The target is a STAS domain-containing protein from Streptomyces: MDATSRTDSVPVKVDPDTSTVWLYGQATGARKALVTQHLAALLSEGRDDITVDLTGATGLSNALLDVFAAIACLMEPPRRLIVHAPASLGIAQRLSARLPKPDSPSLALRLTVLER

The starting antibody Fv, with heavy (HC) and light (LC) chains each numbered sequentially: VH: QVQLVQSGGEVKKPGASVKVSCKASGYSFTYYIISWVRQAPGQGLEWMGWIFDSIDLTNYEQKFQGRVTMTTDTSTGTAYMELRSLTSDDTAVYYCARHDLADSKGYGYIPLDVWGQGTTVTVSS VL: DIQLTQSPDSLAVSLGERATINCKSSQSLSPENPGYFRFAWYQQKPGQPPKLLIYWASTRYSGVPDRFSGSGSGTDFTLTISSLQAEDVAVYYCQQGDVRSYTFGGGTKVDIK

A model of the two together, with the target as the first chain:
Amino acid sequence: MDATSRTDSVPVKVDPDTSTVWLYGQATGARKALVTQHLAALLSEGRDDITVDLTGATGLSNALLDVFAAIACLMEPPRRLIVHAPASLGIAQRLSARLPKPDSPSLALRLTVLER
Amino acid sequence: QVQLVQSGGEVKKPGASVKVSCKASGYSFTYYIISWVRQAPGQGLEWMGWIFDSIDLTNYEQKFQGRVTMTTDTSTGTAYMELRSLTSDDTAVYYCARHDLADSKGYGYIPLDVWGQGTTVTVSS
Amino acid sequence: DIQLTQSPDSLAVSLGERATINCKSSQSLSPENPGYFRFAWYQQKPGQPPKLLIYWASTRYSGVPDRFSGSGSGTDFTLTISSLQAEDVAVYYCQQGDVRSYTFGGGTKVDIK
Repeated sequence: MDATSRTDSVPVKVDPDTSTVWLYGQATGARKALVTQHLAALLSEGRDDITVDLTGATGLSNALLDVFAAIACLMEPPRRLIVHAPASLGIAQRLSARLPKPDSPSLALRLTVLER
Repeated sequence: QVQLVQSGGEVKKPGASVKVSCKASGYSFTYYIISWVRQAPGQGLEWMGWIFDSIDLTNYEQKFQGRVTMTTDTSTGTAYMELRSLTSDDTAVYYCARHDLADSKGYGYIPLDVWGQGTTVTVSS
Repeated sequence: DIQLTQSPDSLAVSLGERATINCKSSQSLSPENPGYFRFAWYQQKPGQPPKLLIYWASTRYSGVPDRFSGSGSGTDFTLTISSLQAEDVAVYYCQQGDVRSYTFGGGTKVDIK
């Protein structure tokens, strides 16, 4: 594989006290299992909103977007998954396009995307 | 129109493994959970665990942890449940069933709304 | 962790009469959103898979006849068949839980007297 295809050189950071997961750099699907494991643990161990912080990410695979949508589907309102992302990643539009029922108000109660 | 079609019945010896398939048709596999539920002859329903196929997240009932593996093949819309180290106590009808996690009002879920036809597993010498 | 106890284990009811099935939870099932209890009832006829009848404690699933109704809150839940028909002979199961964990009651067999 050529040098332009670098993947997963930056680990996933987790803080259970703030229910936050950070992804840095080019976040590929190779991180899917680890990210799922951390989010599922936060989901089962606490009752607070869960934050995914992508402000240090330069890219994000669709496989990881699917993890965020799936975890949000497991949450009971008013508990939410909150995704902080650079606007350059297009997260809000990409997530909207991948949801099983794009006009469903149920997921809007469980998933918030904050872009800057 | 949504259907879950399971593989045929099996006869196994103690100590063997069984792998049951459950194929979804008429609907996308994404954002659904497949539960596996078994029923021994003359007994009630026993939940074994579930798999969230899009993210390969599993949750097994404690009794089955270490003996059960649930997997999916999203390209074919098929879920699998493998139970290892079988004993005669594992003789049962095994059902797959799904939840729709997205409901019309956003406050809950529709529990096990679609069920497969069941797969009879008989464990005998 | 949560146990569901159904009563009675079996009952026989004359055609056209009311059948009442009770399910008691070992812990209160108060939902975060009122009216959306994670509680359901299933019907199972011989040789068939279970079929969903009632969810959210009192909401009939699509295609379920009006004679089936669910009620209750907290720890005490009831399935009522207001006028038993021949096709209602089955075993009925209550169920609680979210997608992380499920508990079924032991079942109640309903027969015609």

Every structure here, and every verdict on whether binding rises, falls or holds, comes from computation rather than measurement.

## Variant 1

We begin with HC Leu101Gly + Tyr107Trp. The leucine rests against target Cys73, the tyrosine against target Leu109.

Predicted binding is reduced. The binder shifts, Gly101 makes a backbone hydrogen bond to target Arg110, and Trp107 finds no lasting partner. Giving up both hydrophobic contacts probably costs more than that bond returns.

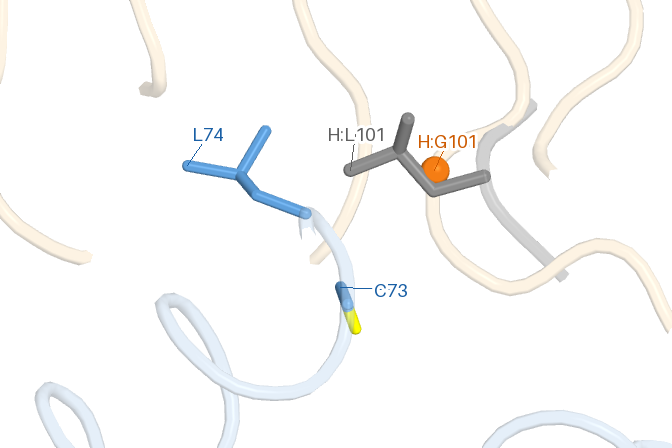
HC Leu101Gly beside target Cys73 and Leu74, with the old side chain gray, the new orange and the target blue. Here and below, any dashes link polar atoms that lie close in one sampled model; the text follows the consensus of the predictions, so the two can differ.

## Variant 2

Next is HC Phe52Ser + Leu57Ala. Phe52 covers target Ala70 and Leu74, while Leu57 lies on target Thr36 and Ala40.

Predicted affinity is far lower, and the binder cannot be placed reliably. Small side chains presumably leave this largely nonpolar helical surface uncovered.

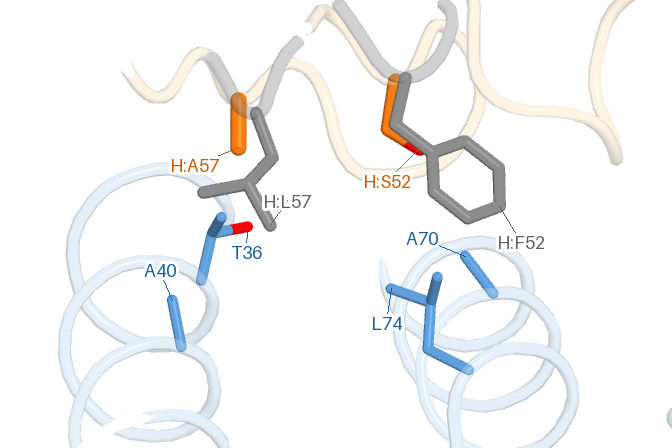
HC Phe52Ser + Leu57Ala with target Thr36, Ala40, Ala70 and Leu74.

## Variant 3

Now consider HC Ile55Pro + Tyr107Trp. Ile55 nestles among target Thr36, Val67 and Ala70, and Tyr107 meets target Leu109.

The pair is predicted to diminish binding sharply, again leaving no trustworthy complex. Trp107 appeared earlier with a milder loss, so suspicion falls on proline, which may distort the loop.

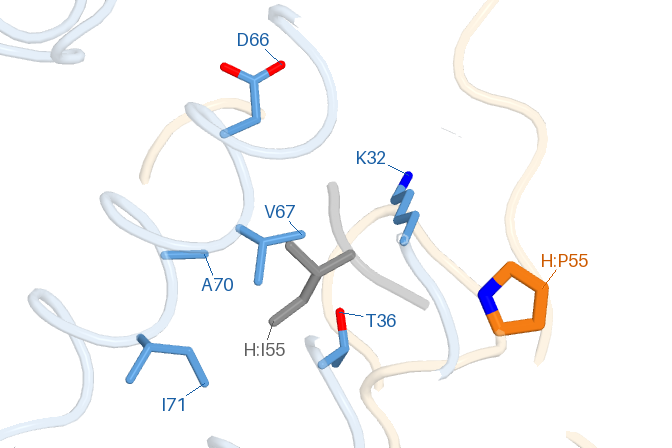
HC Ile55Pro, overlaid on the earlier pose, near target Thr36, Val67 and Ala70.

## Variant 4

Here we have HC Phe52Tyr + Ser54Arg. Phe52 sits on target Ala70 and Leu74, and the backbone of Ser54 hydrogen-bonds to target Lys32.

Predicted binding is greatly improved, and this becomes the running best. In a shifted pose, both positions keep those contacts. Arg54 adds a salt bridge to target Asp66 and a hydrogen bond to the backbone of target Arg98, despite their like charges. Its long, positive side chain is the likely source of the gain, though the tyrosine may contribute.

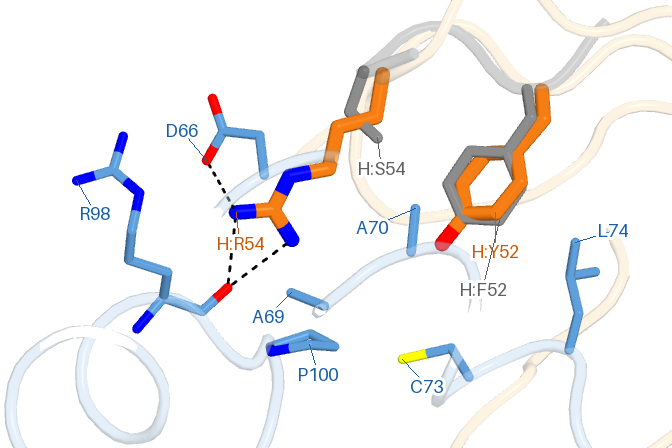
HC Phe52Tyr + Ser54Arg with target Asp66, Ala70, Leu74 and Arg98.

## Variant 5

Take HC Tyr31Trp + Tyr109Arg. Tyr31 now leans on target Pro100, and Tyr109 has no stable contact.

Predicted affinity is lower. Trp31 spreads onto target Ala69 and Ala70, and Arg109 bonds to the backbone of target Leu74, near positive Arg110. However, HC Arg54 loses its bond to target Lys32, and HC Ile55 leaves Thr36. The bulkier ring may be crowding that loop.

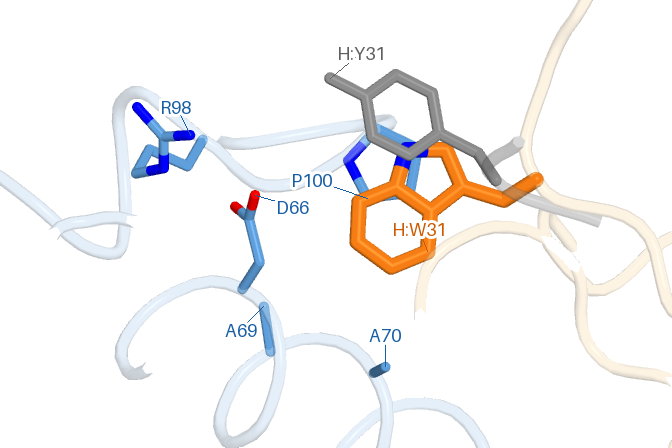
HC Tyr31Trp near target Ala69, Ala70 and Pro100.

## Variant 6

This variant combines HC Arg54Gln + Ala102Gly + Asp103Asn with LC Arg100Ile. On the target, Arg54 holds Lys32, Asp66 and Arg98; Ala102 contacts Lys101 and Leu107; Asp103 grazes Ser104 and Ser106; and LC Arg100 touches Ser44, near Arg47.

Predicted binding is severely reduced. Gln54 keeps only the Lys32 bond, Gly102 and Asn103 make glancing contacts, and Ile100 stays on Ser44. Neutral glutamine cannot form the Asp66 salt bridge, a plausible part of the loss.

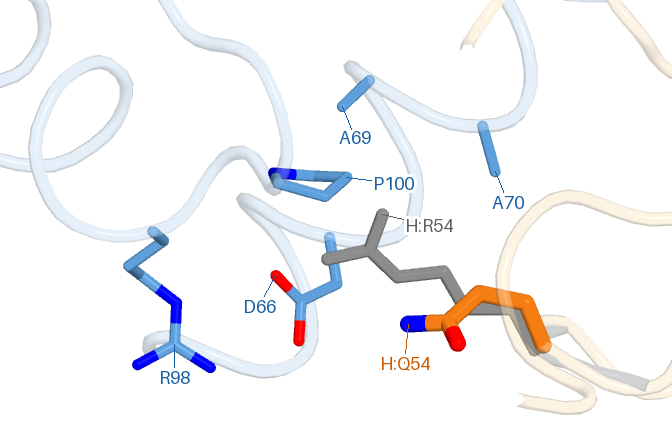
HC Arg54Gln near target Asp66 and Arg98.

## Variant 7

Now come HC Tyr52Thr + Arg54Lys + Gly106Asp + Tyr109Asp. Tyr52 covers target Ala70 and Leu74, and Arg54 links target Lys32, Asp66 and Arg98. Gly106 skims target Ser106, while Tyr109 is unengaged.

Predicted affinity is much lower. Thr52 hardly reaches Leu74, Asp106 has no partner, and Asp109 pairs with target Arg110. Lys54, although positive, retains only the Lys32 bond. That suggests arginine's reach and forked tip matter, though losing the ring at 52 may hurt too.

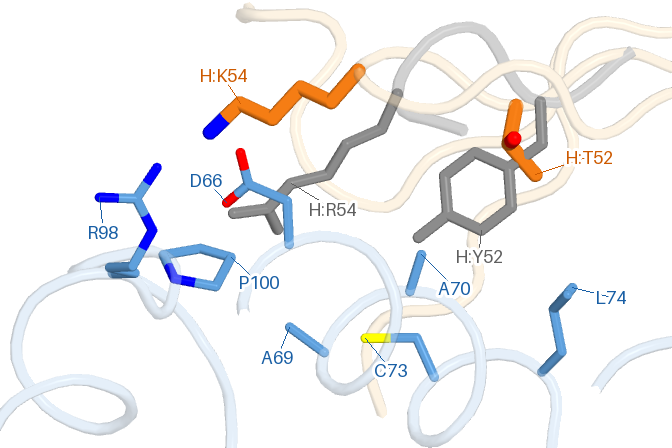
HC Tyr52Thr + Arg54Lys with target Asp66, Ala70, Leu74 and Arg98.

## Variant 8

We turn to HC Tyr52Phe + Tyr107Leu. Tyr52 lies over target Ala70 and Leu74, and Tyr107 over target Pro77 and Leu109.

These substitutions are predicted to diminish binding. Phe52 preserves the same packing, but Leu107 only brushes the target, and HC Asp100 loses a salt bridge to target Lys101. The missing ring at 107 is the more visible explanation.

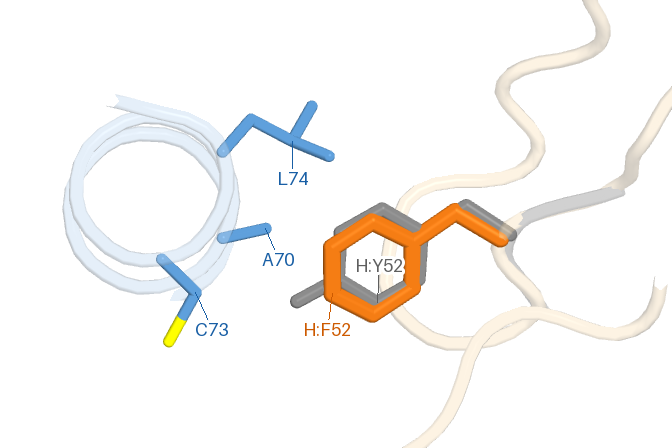
HC Tyr52Phe beside target Ala70, Cys73 and Leu74.

## Variant 9

Next, HC Leu101Ile + Gly108Val joins LC Asp98Lys + Val99Phe. Leu101 contacts target Cys73 and, through its backbone, Arg110. Gly108 skirts target Pro77, Ser106 and Arg110. LC Asp98 grazes target Arg47, and Val99 sits on target Leu74.

Predicted binding is reduced. Ile101 keeps Cys73 and Val108 just reaches Arg110, but neither new LC residue holds the target. Phenylalanine may be too large for the valine's place on Leu74.

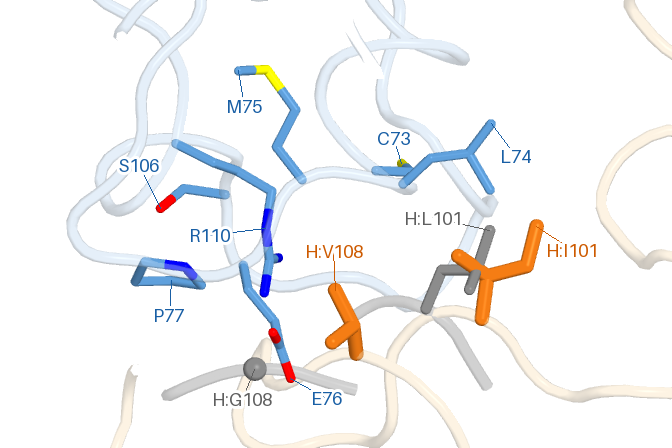
HC Leu101Ile + Gly108Val with target Cys73, Pro77, Ser106 and Arg110.

## Variant 10

Consider LC Arg38Lys + Arg100Lys. Arg38 forms a salt bridge with target Glu76, and Arg100 touches target Ser44, close to Arg47.

Predicted binding is essentially unchanged, so the running best stands. Lys38 keeps the salt bridge, and Lys100 hydrogen-bonds to the Ser44 backbone. Either positive side chain seems to serve here.

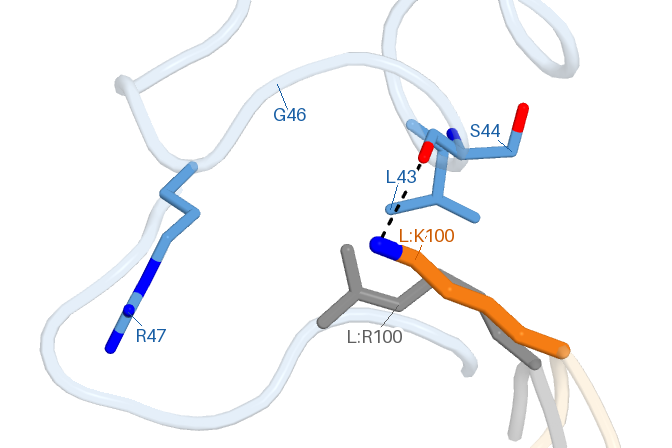
LC Arg100Lys near target Ser44 and Arg47.

## Variant 11

Here HC Leu101Val accompanies LC Asp98Ser. Leu101 contacts target Cys73 and Arg110, while Asp98 only just reaches target Arg47.

Predicted affinity is higher, giving a new running best. Val101 stays on Cys73 without the Arg110 bond, and Ser98 has no steady partner. HC Asp103 gains a salt bridge to target Arg110, while bonds to target Lys101 disappear. With contacts both won and lost, the cause is unclear.

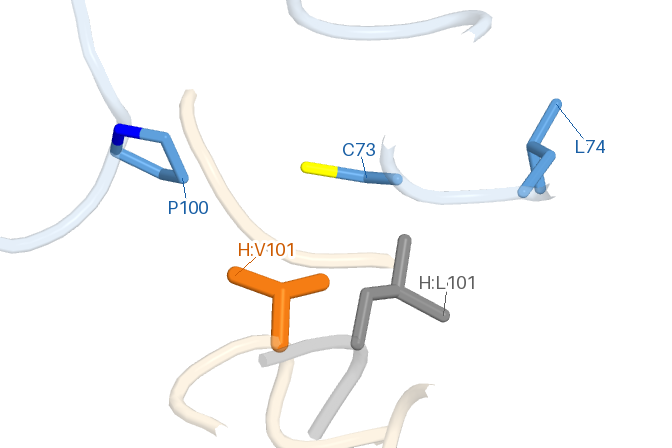
HC Leu101Val near target Cys73, Leu74 and Pro100.

## Variant 12

Now we have HC Tyr31Trp + Asp103Glu. Tyr31 rests on target Pro100, and Asp103 bonds to target Ser106 and Arg110.

Predicted binding is reduced. Trp31 again adds target Ala69 and Ala70, but Glu103 loses the salt bridge and HC Arg54 releases the backbone of target Arg98. Both Trp31 variants disturb Arg54, which supports the idea of crowding.

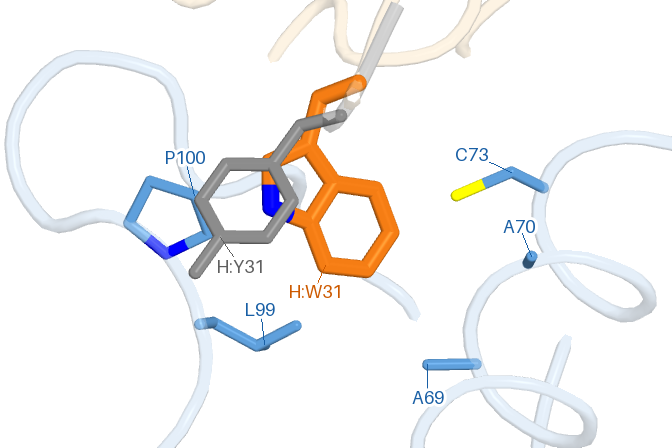
HC Tyr31Trp with target Ala69, Ala70 and Pro100.

## Variant 13

Take HC Arg54Leu + Leu57Ile. Arg54 ties together target Lys32, Asp66 and Arg98, and Leu57 lies against target Thr36 and Ala40.

Predicted affinity drops steeply. The binder moves, and both new residues make only marginal contact. Leucine's side chain can form neither a salt bridge nor a hydrogen bond, so it probably suits this charged patch poorly.

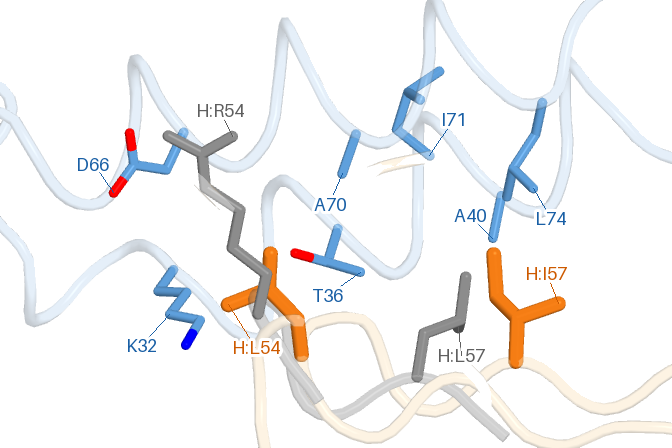
HC Arg54Leu + Leu57Ile with target Lys32, Thr36, Ala40 and Asp66.

## Variant 14

Next is HC Leu57Val with LC Phe37Asn. Leu57 meets target Thr36 and Ala40, and the Phe37 backbone bonds to target Glu76.

The combination is predicted to diminish binding. Val57 scarcely reaches its partners, Asn37 disengages, and neighboring LC bonds to target Leu74 and Glu76 vanish. Like isoleucine, valine branches close to the backbone and may lack leucine's reach.

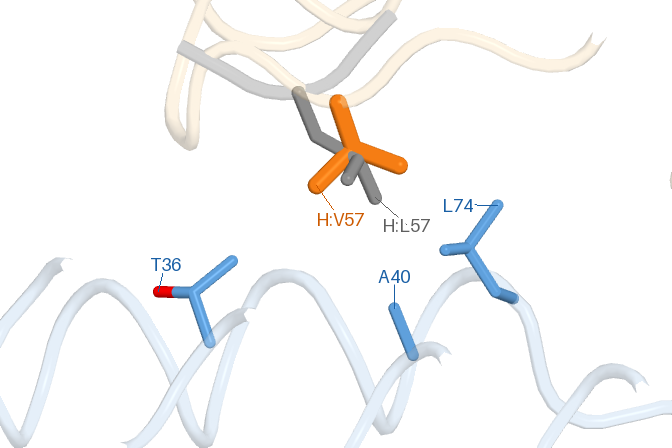
HC Leu57Val near target Thr36 and Ala40.

## Variant 15

Here HC Asp103Glu + Lys105Glu + Tyr109Arg comes with LC Asn33Phe. Asp103 bonds to target Ser106 and Arg110. The others touch the target only lightly: Lys105 at Leu109, Tyr109 at Cys73, Leu74 and Arg110, and Asn33 at Glu76.

Predicted binding is improved, and this becomes the running best. The pose shifts, and Glu103 engages target Lys101, Ser104 and Arg110, while Glu105 grazes Lys101. Arg109 bonds to the backbone of target Cys73 and Met75, and Phe33 settles on target Ser106. Added negative charge plausibly suits this basic region. Glu103 and Arg109 each fared worse alongside Trp31, so context seems to matter, and no single substitution can take the credit.

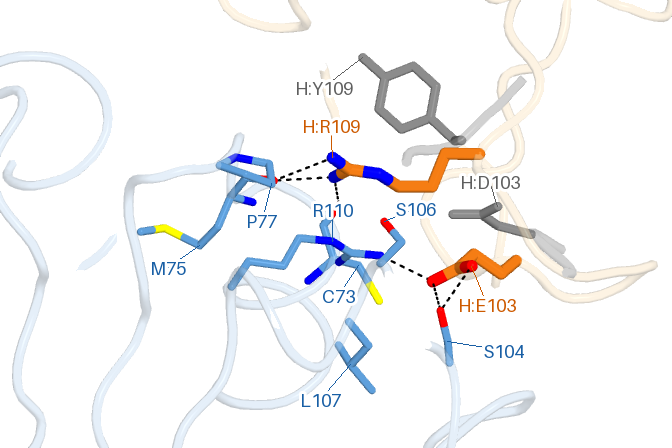
HC Asp103Glu + Tyr109Arg, with the old binder overlaid on the new pose, near target Cys73, Met75, Ser104 and Arg110.

## The resulting design

Variant 15 is the best overall, with a confidently modelled interface and predicted affinity far higher than at the start. It carries HC Phe52Tyr + Ser54Arg + Leu101Val + Asp103Glu + Lys105Glu + Tyr109Arg and LC Asn33Phe + Asp98Ser.

Its sequence is: VH: QVQLVQSGGEVKKPGASVKVSCKASGYSFTYYIISWVRQAPGQGLEWMGWIYDRIDLTNYEQKFQGRVTMTTDTSTGTAYMELRSLTSDDTAVYYCARHDVAESEGYGRIPLDVWGQGTTVTVSS VL: DIQLTQSPDSLAVSLGERATINCKSSQSLSPEFPGYFRFAWYQQKPGQPPKLLIYWASTRYSGVPDRFSGSGSGTDFTLTISSLQAEDVAVYYCQQGSVRSYTFGGGTKVDIK

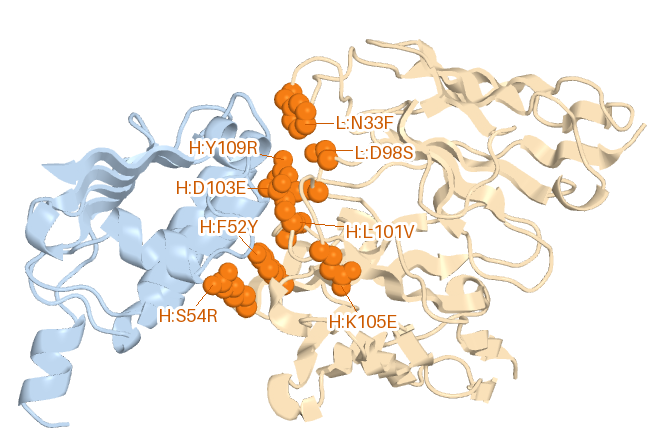
The whole final complex, with the target pale blue, the binder pale orange and the changed side chains as orange spheres.

So what does this target want? The predictions favor hydrophobic cover on its helices: an aromatic ring at HC 52 over target Ala70 and Leu74, HC Ile55 and Leu57 on the Thr36, Ala40 and Val67 surface, and compact HC Val101 on Cys73. LC Val99 adds to the cover on Leu74, and tyrosines at HC 31 and 107 meet the target's Pro100 to Pro105 stretch.

Around that core, they favor well-placed charges: arginine at HC 54 for target Asp66, an acid at HC 103 for target Arg110, and arginine or lysine at LC 38 for target Glu76. HC Arg109 fits in the final combination by bonding to the target's backbone.

Since substitutions always came in groups, the cautions are inferences. The predictions argue most strongly against replacing HC Arg54, even with lysine, removing the ring at HC 52, or putting proline at HC 55. They also discourage changing HC Leu57 or Tyr107, and placing tryptophan at HC 31, whose extra packing may come at its neighbors' expense.